A nanobody against IQGAP1

How does a binder hold a surface where exposed backbone and charged side chains lie beside greasy patches? Polar groups that give up water need new partners, while nonpolar groups need a close fit. That is the problem posed by this site on the Ras GTPase-activating-like protein IQGAP1. All structures here are models, so every effect on binding is a prediction rather than a measurement.

The target sequence is: MCCLFELLGLAAVTRINAAIRMGNSEKTMAEMMNPEAQLPEVYAFAADLYQKELATLQQQSHDGNLTHLELSVAVEMFSSVALINRALDSGDVSTVWKQ

The starting nanobody is: QVQLQESGGGLVQAGGSLRLSCAASERLSSLGSVGWFRQGPGKEREFAAAIFWELGLTYYADSVKGRFTISRDNDKNTVYLQMNSLKPDDTAVYYCAARDRDSVGTAFREEYIDYWGQGTQVTVSS

Predicted structure:
């Protein structure tokens, strides 16, 4: 059970890294939304933010690939930024607190 | 608030087909995602399939890819799970699940599901 779960997650991580390299924010979003990827919350309105920032992190990585842990931490951080930016643009901070 | 009603479960022979329906009490456009989880005997409930309102994106568990197809009929406020080439391992209670569109995220996992159906039994005999 645990070994099968690990293998499924690895395939999803491979597809996410490939999408980031292609530079297509919609494809990257779709791969991150896949439930098999087991990532923290991802917000569709921030697709360009994820693509830009994840591509930067990928370029800085040792072998050009982000691990599942690195993706999870980064997504959680960028998702928080996305919510804050949305709240600042609208003047409505209630969404940030509902998490 | 939103109610989900499953139908279409039953007994079917291995290799057969079955279509599950999930009728929502509100328009599907008010839901960010709708999908199916299943729980087999002695197993944890697991993701099976989901359809997202945005772009109509669909996702499937690896165990059902190529055999199951999720779809929606917006006029009937209903999501379908077409299950083909059924195997005994597909025996489970199938639960319709949905996330509110006003929920902030897209993760389709048990801890983020806003609305659950009561479940419908699917039994695949050998």
């Amino acid at each position: 059970m645990c070994c099968l779960f690990e293998l499924l997650g690895l395939a999803a991580v491979t597809r996410i890294n490939a999408a980031i390299r292609m530079g297509n924010s919609e494809k990257t979003m779709a791969e991150m939304m896949n439930p098999e990827a087991q990532l923290p919350e991802v917000y569709a309105f921030a697709a360009d933010l994820y693509q830009k920032e994840l591509a930067t992190l990928q370029q800085q990585s040792h072998d050009g690939n982000l691990t599942h842990l690195e993706l999870s931490v980064a997504v959680e951080m960028f998702s928080s930024v996305a919510l804050i930016n949305r709240a600042l643009d609208s003047g409505d901070v209630s969404t940030v607190w509902k998490q | 608030q939103v109610q989900l009603q499953e139908s279409g479960g039953g007994l079917v022979q291995a290799g057969g087909s079955l279509r599950l329906s999930c009728a929502a009490s509100e328009r599907l456009s008010s839901l960010g995602s709708v999908g199916w989880f299943r729980q087999g005997p002695g197993k944890e409930r697991e993701f099976a399939a989901a359809i997202f309102w945005e772009l109509g994106l669909t996702y499937y568990a690896d165990s059902v890819k190529g055999r199951f197809t999720i779809s929606r009929d917006n006029d009937k406020n209903t999501v379908y799970l077409q299950m083909n080439s059924l195997k005994p391992d597909d025996t489970a209670v199938y639960y319709c699940a949905a996330r509110d569109r006003d929920s902030v995220g897209t993760a389709f996992r048990e801890e983020y599901i806003d609305y659950w159906g009561q479940g419908t039994q699917v039994t695949v005999s050998s």

Numbering runs sequentially along each chain, with no antibody scheme. At the outset, the nanobody's CDR2 rests on the helical stretch around target Met33, and its CDR3 lies along the target loop from Leu39 to Tyr43. Every substitution is in the nanobody, and we compare each mutant with the incumbent, the best design up to that point.

1. We begin with Arg99→Asn/Ala107→Tyr in CDR3. Arg99 forms a salt bridge with target Glu41, and Ala107 packs against that glutamate and hydrogen-bonds to it through its own backbone. Predicted binding is weaker, so the starting design stays. The mutant has no reliable docked structure. Lost charge pairing or added bulk could be responsible, and this pair cannot separate them.

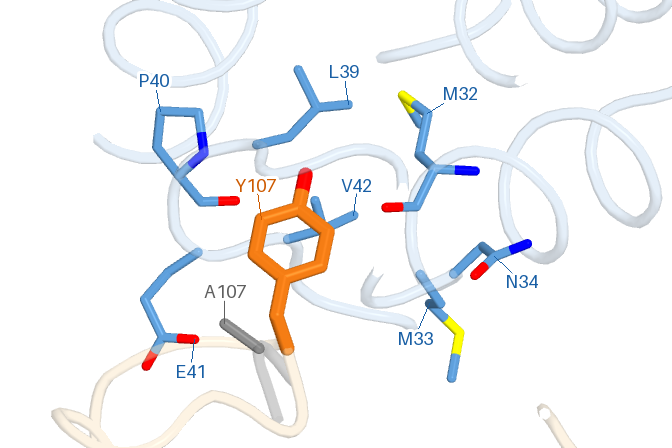
Ala107→Tyr overlaid near target Leu39 to Val42, with the old side chain gray, the new one orange and target residues blue. Only one of the repeated predictions is pictured each time, with dashes for its possible hydrogen bonds; the text goes by what most predictions agree on, which may be fewer bonds.

2. Val104→Ile alters a CDR3 residue that packs against target Tyr43. The substitution is predicted to strengthen binding and joins the incumbent. Isoleucine keeps the Tyr43 contact, while framework Asp62 loses its packing on target Leu8. The extra carbon may fit the aromatic ring more snugly, although no new partner appears.

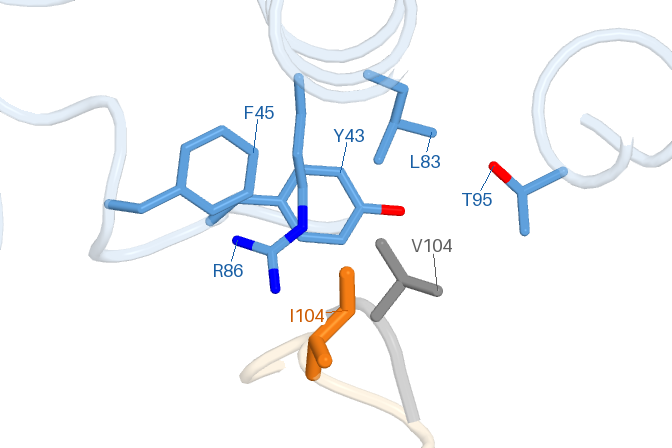
Val104→Ile with target Tyr43, Phe45, Leu83 and Arg86.

3. Next door, Gly105→Phe replaces a residue that only grazes target Glu41, Val42 and Tyr43. This is computed to be strongly unfavorable, and no convincing complex emerges. There may be no room for a ring, or the loop may need backbone angles that glycine adopts most easily.

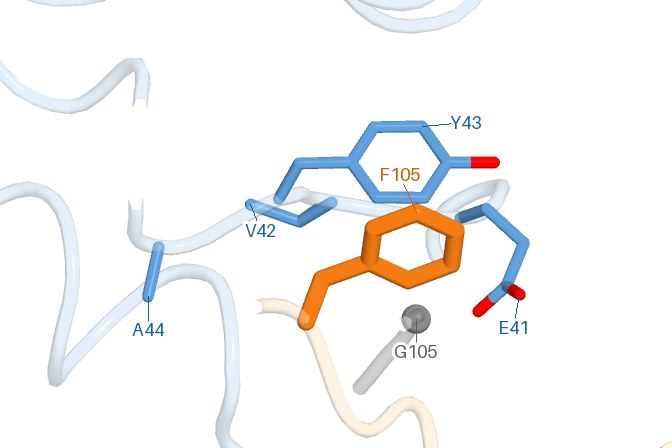
Gly105→Phe overlaid beside target Glu41 to Ala44.

4. Tyr59→Arg/Tyr112→Gly changes two aromatics. In CDR2, Tyr59 packs on target Ala30, Met33, Asn34 and Pro35 and hydrogen-bonds to the Ala30 backbone; in CDR3, Tyr112 leans on target Glu41. Predicted binding is much weaker, with no dependable placement. Losing both rings probably removes useful packing, but we cannot divide the blame.

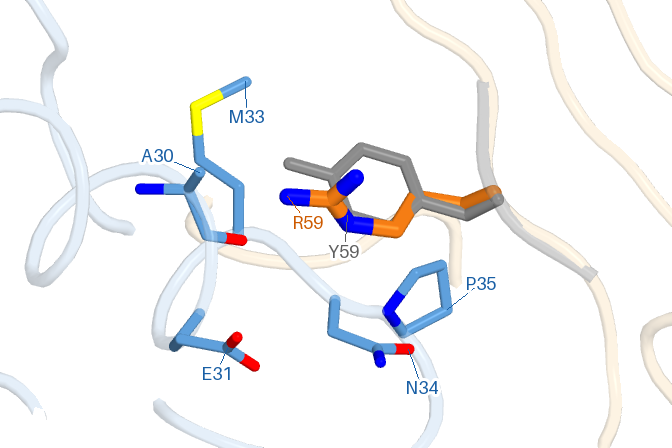
Tyr59→Arg overlaid near target Ala30, Met33, Asn34 and Pro35.

5. Consider Arg109→Thr in CDR3, where the arginine side chain hydrogen-bonds to the backbone of target Leu39. The change is predicted to be severely damaging. The model cannot settle on a binding mode, plausibly because threonine is too short to reach that backbone.

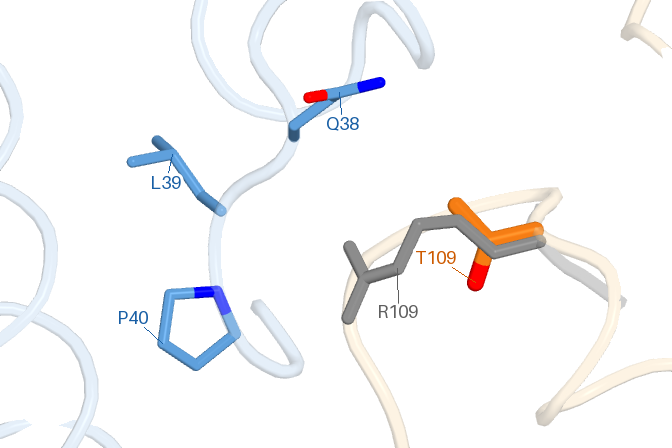
Arg109→Thr overlaid near target Gln38, Leu39 and Pro40.

6. Ala107→Tyr now comes alone, at the alanine that packs and hydrogen-bonds against target Glu41. It is predicted to weaken binding sharply, again leaving the complex unresolved. Tyrosine therefore does harm even with Arg99 intact, probably by crowding a close approach of the two chains.

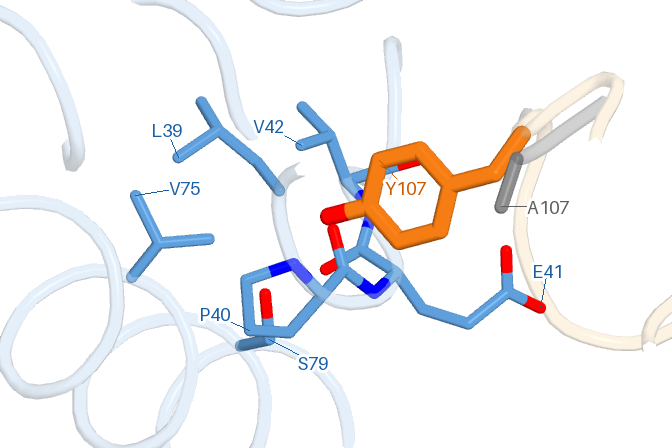
Ala107→Tyr overlaid beside target Leu39 to Val42, Val75 and Ser79.

7. Trp53→Leu concerns a CDR2 residue with no persistent target contact. The result is computed to be favorable, and we carry it forward. Leucine makes no steady contact either, but nanobody Ile104 now also packs on target Arg86. The effect may be indirect, through how the loops sit; the local contacts do not explain it.

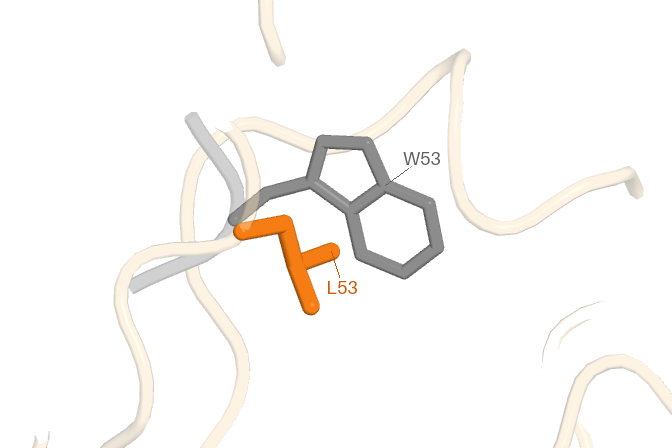
Trp53→Leu, with no target residue near enough to draw.

8. Thr106→Ala/Asp114→Ser makes two changes in CDR3. Thr106 packs on target Met33, bonds through its backbone to Glu41 and Val42, and adds a side-chain hydrogen bond to the Val42 backbone. Asp114 has no lasting target contact. Predicted binding is much stronger, and both substitutions enter the incumbent. Ala106 gives up the hydroxyl bond, keeps the backbone bonds and packs on both Met33 and Val42, while Ser114 still lacks a partner. Nanobody Phe47 gains target Asn34, Phe52 gains Ala44, and Leu57 trades Met33 for Glu26; Tyr59 loses its Ala30 bond and Pro35 packing. A smaller residue at 106 may let the binder reseat, but removing the charge at 114 could also contribute.

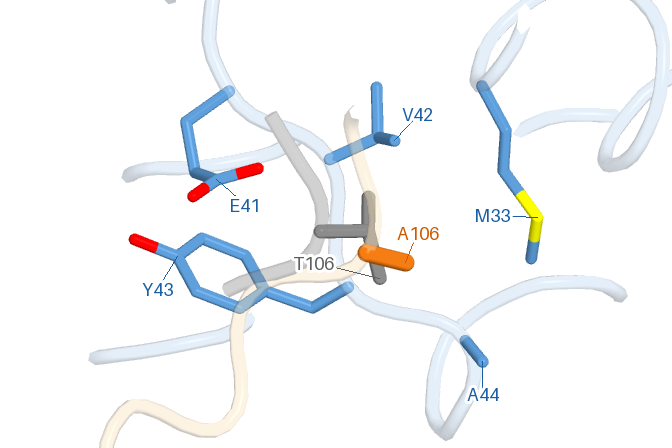
Thr106→Ala with target Met33 and Glu41 to Ala44.

9. In Phe108→Ile/Tyr112→Trp, the CDR3 residue Phe108 shares a main-chain hydrogen bond with target Met33, and Tyr112 packs on target Glu41. The pair is computed to be highly unfavorable. The nanobody docks differently: Ile108 meets target Glu70 and Val73, while Trp112 packs on target Leu57, Gln60, Leu66 and Glu70 and hydrogen-bonds to Ser61. These contacts apparently cannot replace the original fit, which either change might have upset.

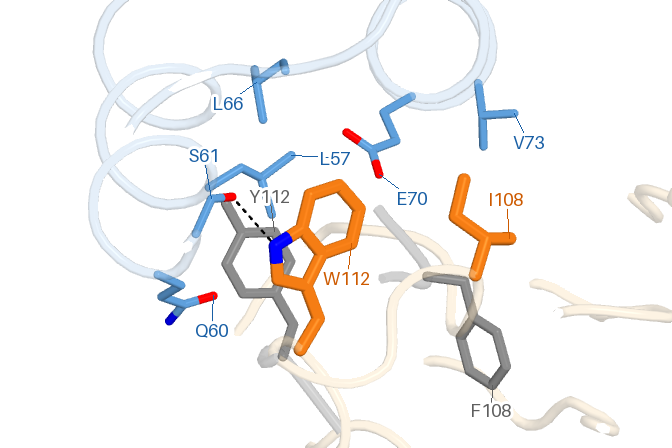
Phe108→Ile/Tyr112→Trp overlaid near target Leu57, Gln60, Ser61, Leu66, Glu70 and Val73.

10. Now take Tyr59→Phe/Gly105→Arg. Tyr59 at this stage packs on target Met33 and Asn34, and Gly105 skims target Glu41 to Tyr43. The combination is predicted to weaken binding greatly and yields no credible pose. Given mutant 3, the glycine replacement is the likelier cause, though Phe59 is not tested alone.

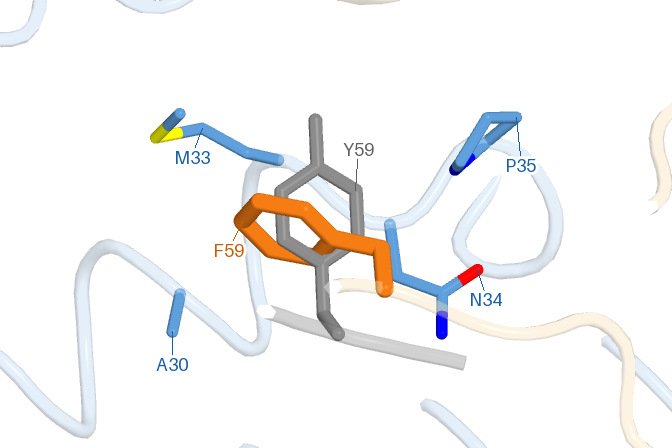
Tyr59→Phe with target Ala30, Met33, Asn34 and Pro35.

11. Phe108→Thr changes only the residue whose main chain pairs with target Met33. Predicted binding is far weaker. The binder shifts to another pose, with Thr108 just brushing target Glu76. Threonine could form the same backbone bond, so the contacts alone give no explanation. Perhaps the ring supports the shape of CDR3, which would also fit mutant 9.

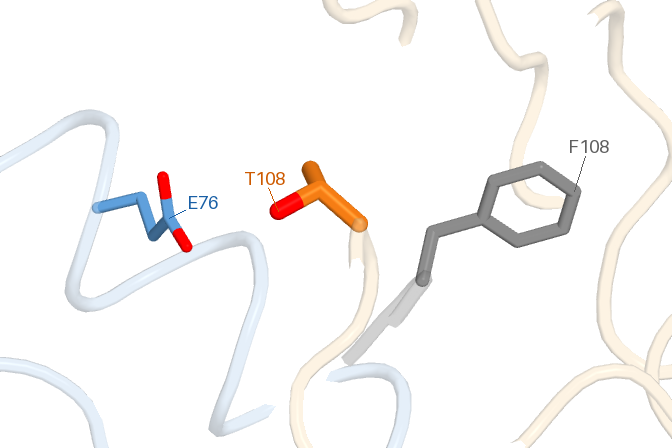
Phe108→Thr overlaid near target Glu76.

12. Ile104→Phe/Gly105→Ser alters neighbors: Ile104 packs on target Tyr43 and Arg86, and Gly105 lightly touches target Glu41 to Tyr43. Together they are predicted to be very damaging, and the docking becomes uncertain. Even serine may be too much at 105, or the ring at 104 may fit poorly.

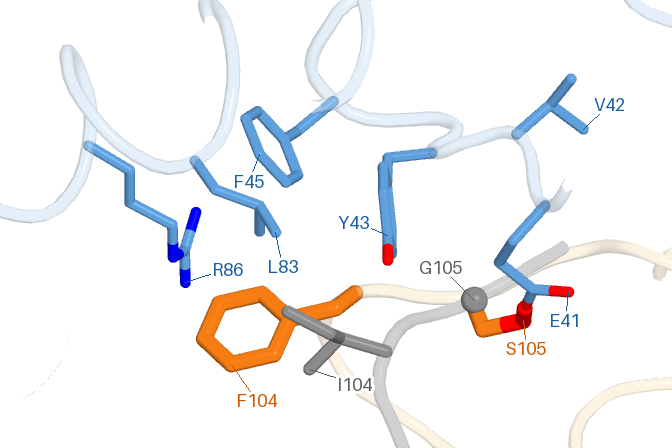
Ile104→Phe/Gly105→Ser with target Glu41 to Tyr43, Phe45, Leu83 and Arg86.

13. Ala107→Arg puts a positive charge on the residue that packs and bonds against target Glu41. The substitution is computed to be strongly unfavorable. No trustworthy complex forms, which suggests that space matters more here than complementary charge.

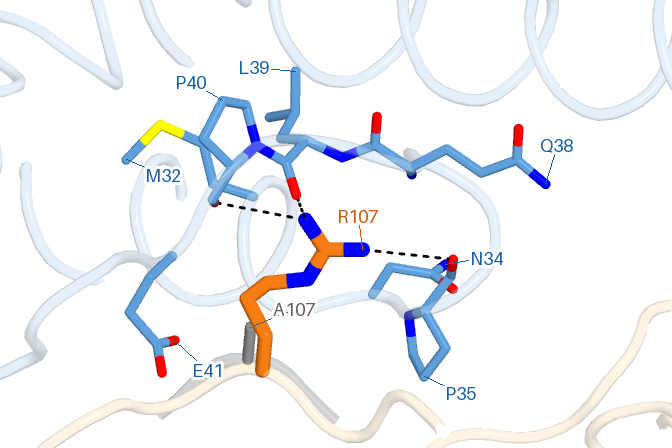
Ala107→Arg with target Met32, Asn34, Pro35 and Gln38 to Glu41.

14. Ala107→Ile brings a branched hydrocarbon to the same spot against target Glu41. Predicted binding is much weaker. The nanobody relocates, placing Ile107 on target Ser72 and Val73. Aromatic, charged and aliphatic replacements all fare badly, so size is the likely common cause.

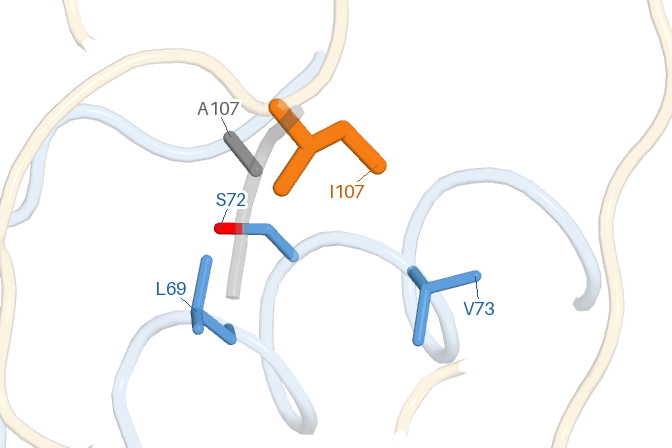
Ala107→Ile overlaid near target Leu69, Ser72 and Val73.

15. With Arg109→Ile, the outgoing arginine hydrogen-bonds to the target Leu39 backbone and now also packs on Pro35. This is predicted to weaken binding substantially. Isoleucine scarcely reaches Leu39. Nanobody Phe47, Phe52 and Leu57 lose the contacts gained in mutant 8, while Tyr59 and Asp62 recover their earlier ones. As with threonine, a long hydrogen-bond donor seems to be what is missing.

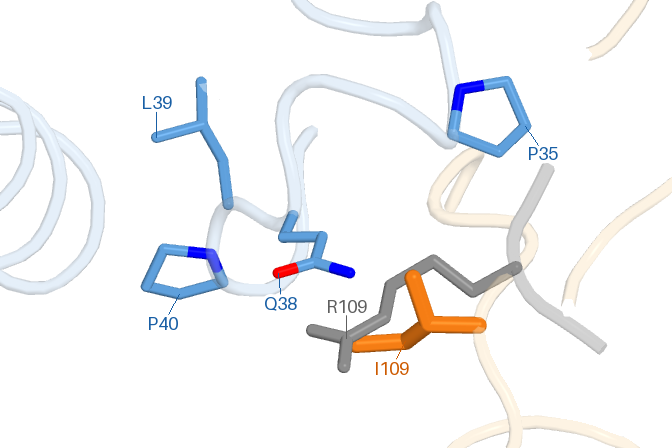
Arg109→Ile with target Pro35, Gln38, Leu39 and Pro40.

16. Leu55→Thr/Ala106→Lys pairs a CDR2 residue that grazes target Ala44 with the alanine that packs on target Met33 and Val42. Predicted binding is far weaker. Thr55 makes no steady contact, and Lys106 keeps the backbone bonds and Met33 contact but loses its packing on Val42. Nanobody Asp62 also moves away from the like-charged target Glu36. Lysine may suit this nonpolar spot poorly, though Thr55 could share the cost.

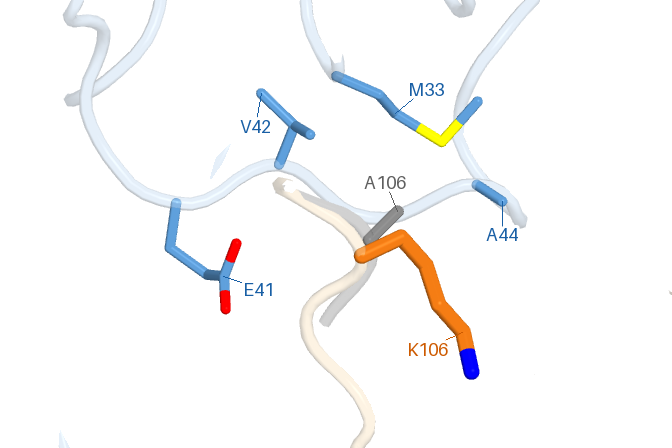
Ala106→Lys with target Met33, Glu41, Val42 and Ala44.

17. Ala106→Phe/Tyr112→Val changes the alanine lying against target Met33 and Val42, along with the tyrosine on target Glu41. The mutant is predicted to be severely damaging and has no well-defined pose. Crowding at 106 would fit the lysine result, but lost packing at 112 is also plausible.

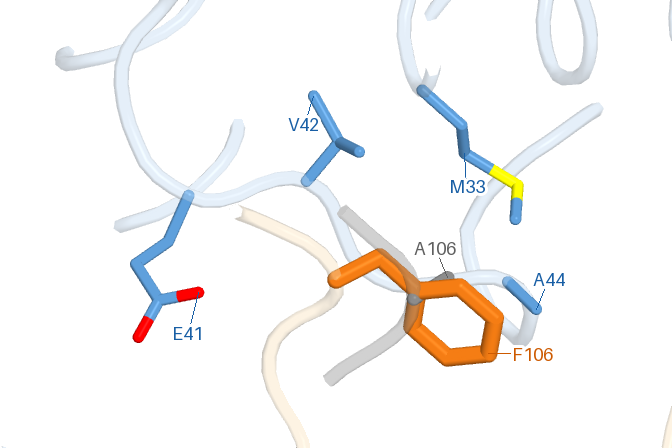
Ala106→Phe with target Met33, Glu41, Val42 and Ala44.

The best design overall is mutant 8, carrying Trp53→Leu/Val104→Ile/Thr106→Ala/Asp114→Ser. Its interface is modeled with confidence, and its predicted binding is much stronger than that of the starting nanobody.

Its sequence is: QVQLQESGGGLVQAGGSLRLSCAASERLSSLGSVGWFRQGPGKEREFAAAIFLELGLTYYADSVKGRFTISRDNDKNTVYLQMNSLKPDDTAVYYCAARDRDSIGAAFREEYISYWGQGTQVTVSS

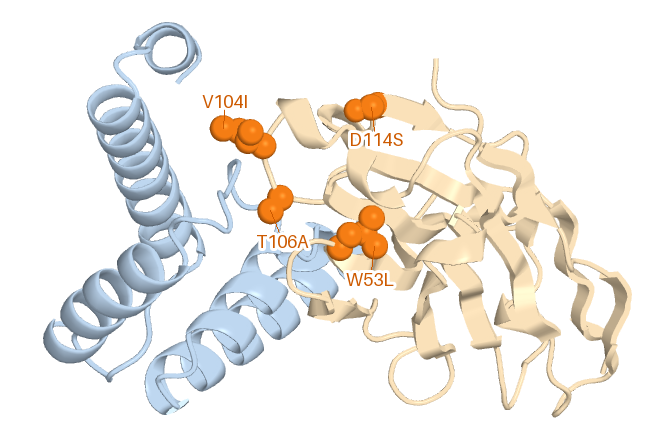
The final complex, with the target pale blue, the nanobody pale orange and the side chains that differ from the start as orange spheres.

What, then, does this target want? The predictions favor a CDR3 that lies close enough to hydrogen-bond through its backbone to target Met33, Glu41 and Val42. That appears to call for small residues: glycine at 105 and alanine at 106 and 107, with the evidence at 106 coming only from paired substitutions. Beside them, the models prefer Ile104 against target Tyr43 and Arg86, phenylalanine at 108, and the long donor Arg109 reaching the target Leu39 backbone.

Nanobody Arg99 and Tyr112 also engage target Glu41, while Phe47, Phe52 and Tyr59 cover target Met33 to Pro35, though none of these is tested alone. Away from the contacts, leucine is favored over tryptophan at 53. The predictions argue against adding bulk at 105 to 107, even with an attractive charge, and against putting short, branched side chains at 108 or 109.